The starting design was a 65-residue minibinder modelled against a fibronectin type-III domain-containing protein from Sedimentibacter, possibly just one domain of it.

Target sequence: MKYLGSKYMDYDCIYLNNNEYGFLQLSVFHNVVDTPIEGAEVTIYKITYSGLYNEKAEGRRVGQYKTDVSGNTPKIELPILNELLPGEHYYYVTIRAHGFNNAFIMNVQVYSNILTSYKVNLIHYGYSDVEFNFMIQPTRTEMQNPFHLHQHNHDSRRP

Starting binder sequence: MEQVAPGVWLLGVKILKEDPKENIFDVLLQFIDEDGNILRILIHIEIRMLNEDTFKMTKKYTPVN

All structures and binding changes here were computed, with nothing measured at the bench. The binder's last strand paired with the target's backbone at Glu55, Ala57 and Gly59. Its middle strands covered a hydrophobic patch around target Phe104, Phe134 and Ile136, and met the helical stretch from Glu142 to Asn153.

The interaction between the target and the E18A/F25L/I41V mutant was predicted to be about the same. Binder Leu25 exchanged target Phe104 for Ile136, Ala18 added Phe134, and Val41 lost Pro146 but kept Leu149 and His150. These hydrophobic gains and losses may have cancelled, and the starting design stayed.

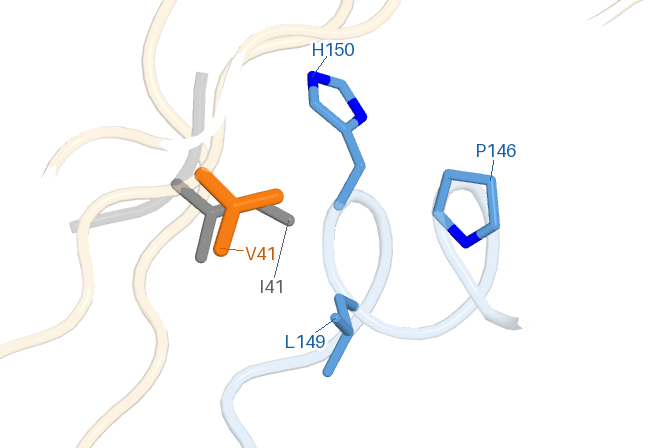
I41V beside target Pro146, Leu149 and His150, with the old side chain gray, the new one orange and the target's residues blue. Only one of the repeated predictions is pictured each time, with dashes for its possible hydrogen bonds; the text counts only contacts that most of the models share.

When Y61E was introduced, predicted binding weakened. Binder Tyr61 had hydrogen-bonded to target Glu142 and the Tyr53 backbone while resting against Leu149. Glutamate lost these contacts and put a negative charge near Glu142, and the binder shifted. Both repulsion and the missing ring probably contributed.

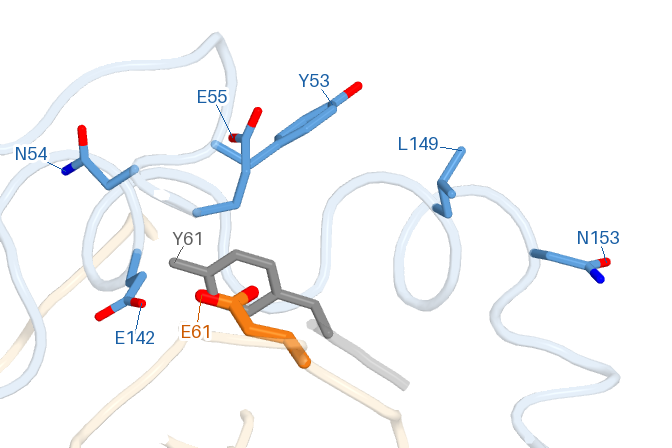
Y61E with target Tyr53, Glu142 and Leu149.

Introducing F25Q, E52D and K59F brought a large decline in predicted binding. The mutant could not be placed reliably, so its contacts were unknown. It lacked the binder's Phe25 ring, which had lain against target Phe104 and Phe134, and the Lys59 charge that had paired with target Glu142. Either loss could have mattered.

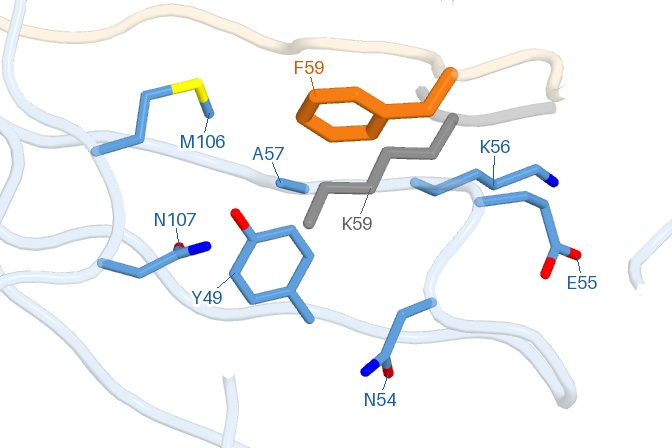
K59F with target Tyr49, Glu55 and Ala57.

In the screen, V8W/E18Y/M57H was predicted to weaken binding. Binder Trp8 met target Pro146 instead of Phe147, and Tyr18 left Phe132 for Phe104 and Val130. His57 kept its backbone pairing but lost target Met106, suggesting that a polar ring suited this site less than flexible methionine, although no mutation was tested alone.

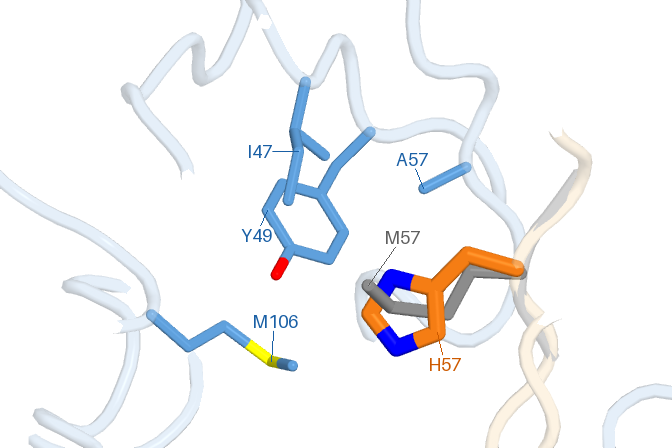
M57H with target Tyr49, Ala57 and Met106.

K56F left the binder's modelled hold essentially as it was. A salt bridge to target Glu58 gave way to ring contacts with target Lys56 and Glu58. That charge pair seemed dispensable, but the mutation was not kept.

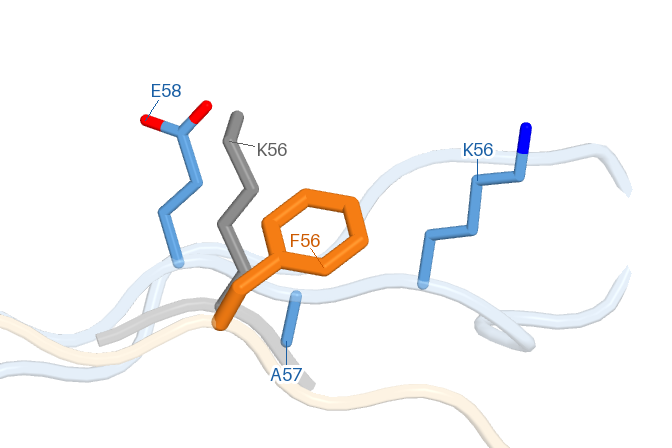
K56F with target Lys56, Ala57 and Glu58.

The interaction between the target and the L16P mutant was predicted to benefit, and it became the best design so far. Neither residue at this binder loop position touched the target consistently. Elsewhere, binder Ala5 and Val8 settled against target Pro138, and Ala5 replaced Val4 against Met143. Proline restricts the backbone, so it may have reshaped the loop and repositioned the early strands.

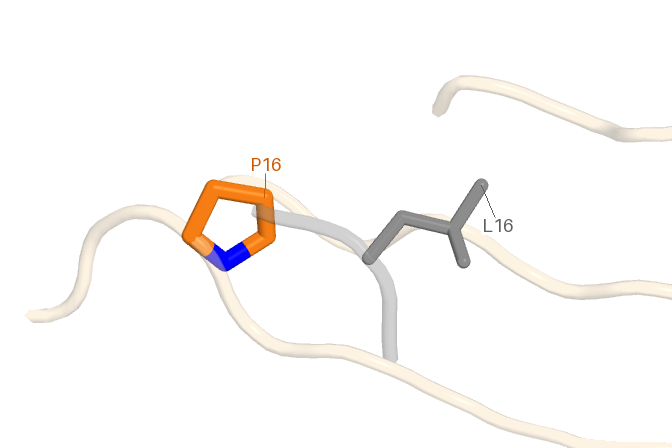
L16P, with the old binder laid onto the new pose and no target residue near enough to draw.

When D53M, K56R and K59R were added to the best design so far, predicted binding was essentially unchanged, and they were not retained. Binder Met53 lost the salt bridge to target Arg61 but preserved the backbone hydrogen bond, while Arg56 only grazed the target. Arg59 maintained the pairing with target Glu142 and hydrogen-bonded to Tyr49, so either positive side chain appeared workable there.

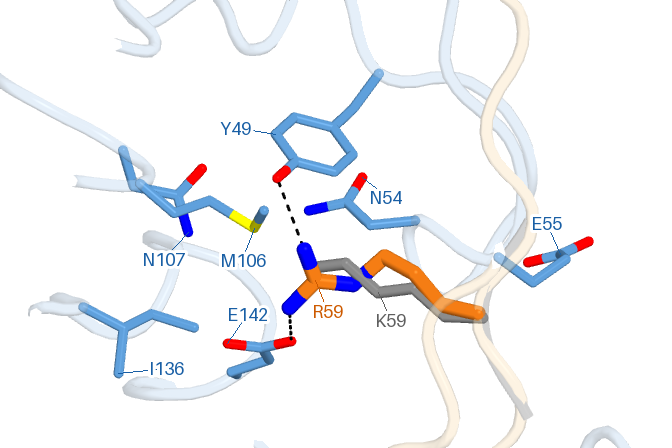
K59R with target Tyr49, Glu55 and Glu142.

Introducing P6R, F25Y and K59L produced a steep fall in predicted binding. Binder Leu59 could not form the salt bridge to target Glu142, Tyr25 brought a hydroxyl to the hydrophobic patch, and Arg6 only brushed Gln137. The pose changed, with the binder's first strand leaving target Pro138 and Met143 to pair with Leu115. The damage could not be assigned to one mutation.

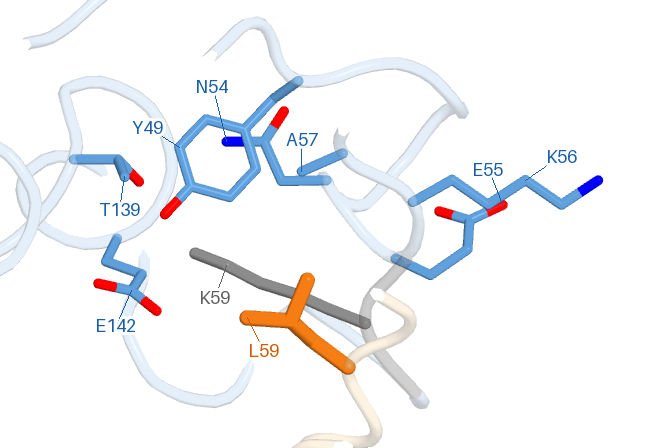
K59L with target Tyr49, Glu55 and Glu142.

In the screen, I15K/D19T/F55L was predicted to strengthen binding, and this mutant became the best design so far. Binder Lys15 still lay against target Phe104 and Phe132, presumably through its hydrocarbon stem, and Thr19 made no lasting contact. Leu55 kept phenylalanine's partners, target Tyr45, Ile47, Gly59 and Tyr92. The new contacts arose elsewhere: binder Val13 and Phe25 reached target Phe132, and Val27 reached Ile136. Better coverage of that patch may explain the gain, though the responsible mutation was unclear.

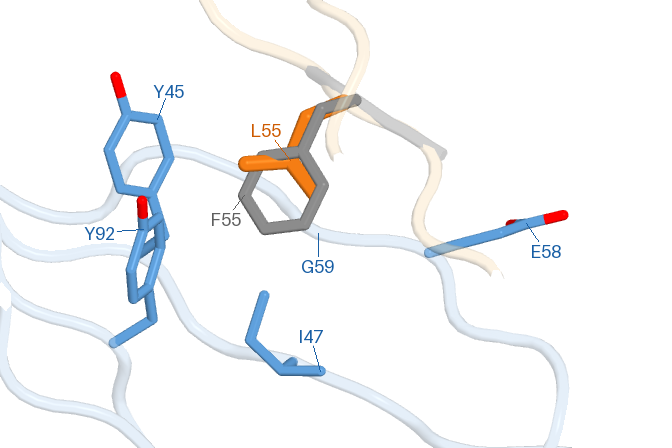
F55L with target Tyr45, Ile47, Gly59 and Tyr92.

D53P left the modelled hold far looser than in the best design so far. The salt bridge to target Arg61 disappeared, but a backbone hydrogen bond remained. Because the earlier methionine mutant had tolerated losing that charge, proline's rigidity was the likelier problem. Binder Leu10 and Val27 also came off target Ile136.

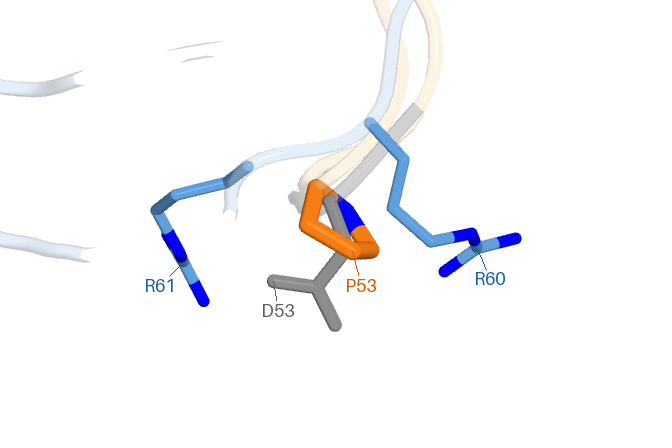
D53P with target Arg60 and Arg61.

The interaction between the target and the K15W mutant was predicted to suffer greatly. Binder Trp15 touched target Phe134 instead of Phe104 and Phe132, while Val13 lost Phe132 and Glu18 lost its hydrogen bond to Asn102. The bulky ring apparently disrupted a loop that had accommodated isoleucine and lysine.

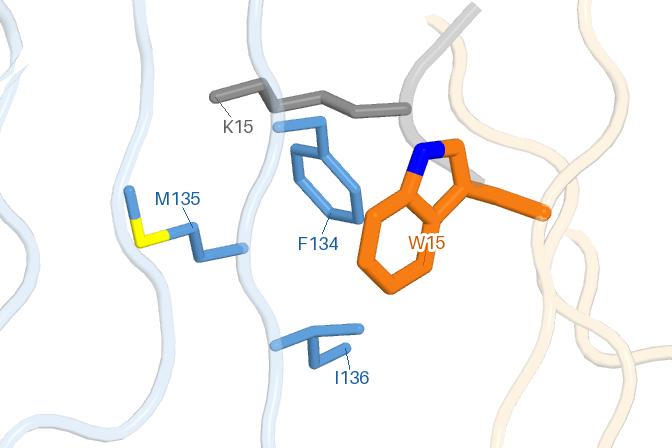
K15W with target Phe134, Met135 and Ile136, the old binder laid onto the new pose.

When F25Y, I41T and K59R were introduced, predicted binding weakened sharply. Binder Tyr25 lost target Phe134 and Thr41 lost Leu149, whereas Arg59 kept the Glu142 salt bridge. Since arginine had been tolerated before, placing hydroxyls at hydrophobic sites was the more plausible cause.

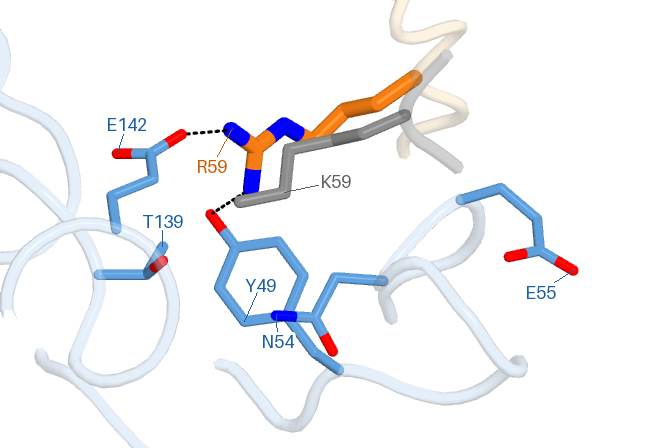
K59R with target Tyr49, Glu55 and Glu142.

Introducing K14I gave no real shift in predicted binding, and it was not carried forward. Both side chains only skimmed target Phe132, so the added hydrophobicity probably had little surface to cover.

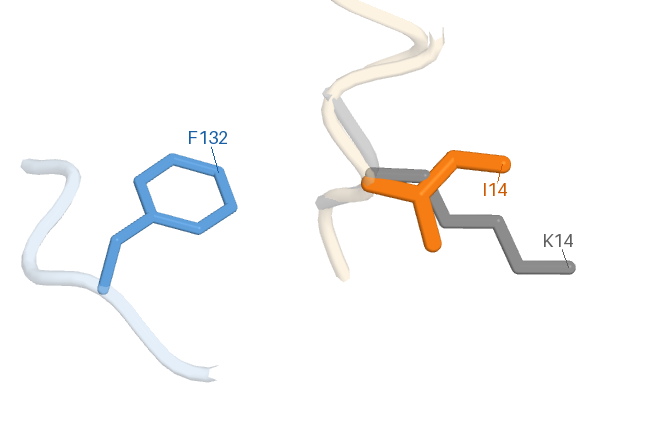
K14I with target Phe132.

In the screen, K14F/V27L/E52Y was predicted to weaken binding severely. Binder Tyr52 gained contacts with target Arg61 and Gln64, but Phe14 found no stable partner, Leu27 lost Phe134 and Ile136, and the binder moved. Leucine may have fitted this strand position less well than compact valine, though the mutations were not separated.

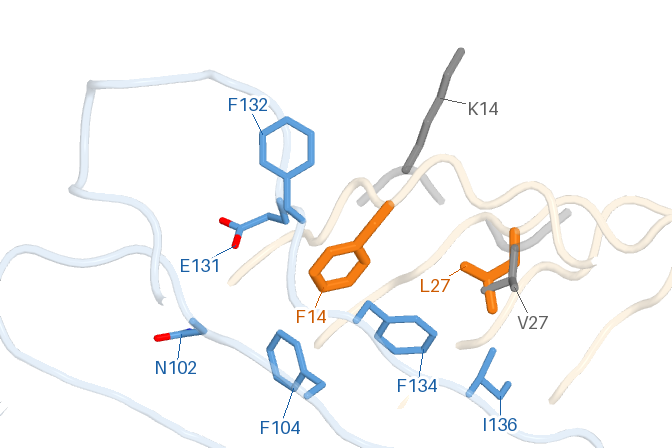
V27L and K14F with target Phe132, Phe134 and Ile136.

V27I/D33Y/M57I left the predicted hold much looser. Binder Ile27 kept valine's partners and Tyr33 stayed peripheral. Ile57 lost target Tyr49 and Met106, perhaps because its shorter, branched chain lacked methionine's reach. Binder Ala5 and Val8 also left target Pro138.

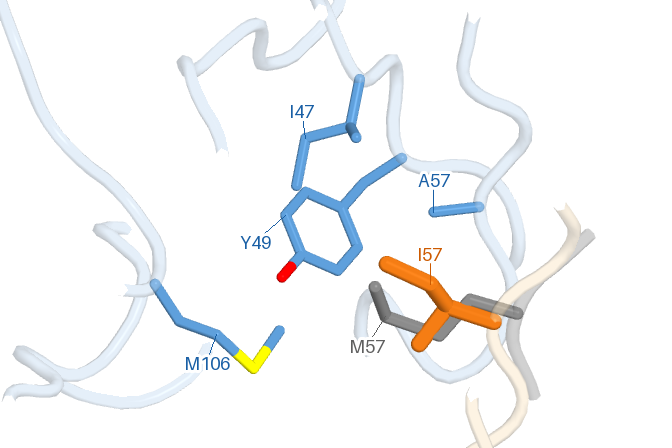
M57I with target Ile47, Tyr49, Ala57 and Met106.

The interaction between the target and the L39M/L55F/M57F mutant was predicted to suffer. Binder Met39 lost target Pro146, while both phenylalanines kept their predecessors' partners. Neighbouring rings might have crowded the paired strand, but the contacts did not clearly explain the decline.

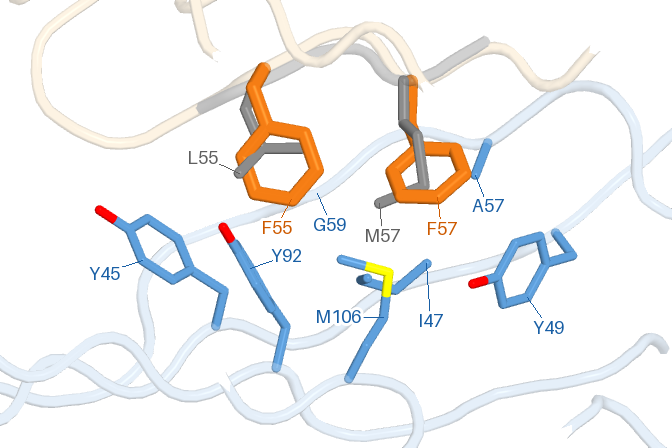
L55F and M57F with target Tyr45, Ile47, Tyr49, Tyr92 and Met106.

When W9Y, N23P and L55F were introduced, predicted binding was weakened. Binder position 9 stayed off the interface and Phe55 kept leucine's contacts. Pro23 lost target Phe104, and binder Glu18 lost Asn102. Proline lacks a backbone hydrogen-bond donor and may have distorted its strand, although a cost from Phe55 could not be excluded.

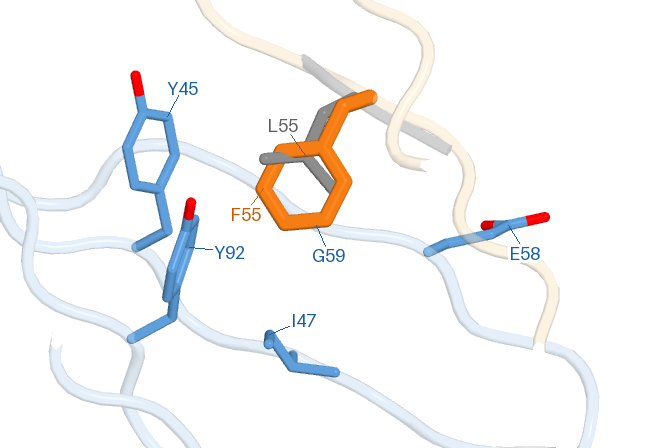
L55F with target Tyr45, Ile47, Gly59 and Tyr92.

The best design overall carried I15K, L16P, D19T and F55L. It was predicted to bind far better than the starting design, with a confidently modelled interface.

Final binder sequence: MEQVAPGVWLLGVKKPKETPKENIFDVLLQFIDEDGNILRILIHIEIRMLNEDTLKMTKKYTPVN

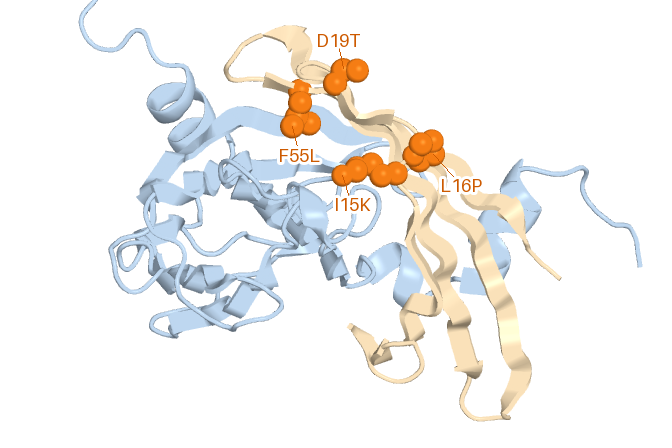
The final complex, with the target pale blue, the binder pale orange and the side chains that differ from the start as orange spheres.

Taken together, the predictions favored a binder strand paired with the target's backbone and backed by well-fitted hydrophobic side chains: Leu55 against target Tyr45, Ile47 and Tyr92, and flexible Met57 reaching Tyr49 and Met106. Near target Glu142, they favored a positive residue at binder position 59 and a hydrogen-bonding tyrosine at 61.

Over target Phe104, Phe132, Phe134 and Ile136, the preferred cover was binder Val13, Phe25 and Val27, with slender Lys15 and a loop proline at 16. Small binder residues at 5 and 8 lay against target Pro138 and Met143, and aliphatic ones at 39 and 41 against Pro146, Phe147 and Leu149. Binder positions 14 and 56 tolerated hydrophobic replacements without benefit.

The clearest things to avoid, each predicted to hurt on its own, were glutamate at binder position 61, proline at 53 and tryptophan at 15. Polar residues at 25 or 41, uncharged ones at 59, and replacements for Val27 or Met57 also looked unfavorable, but that evidence came only from combined mutations.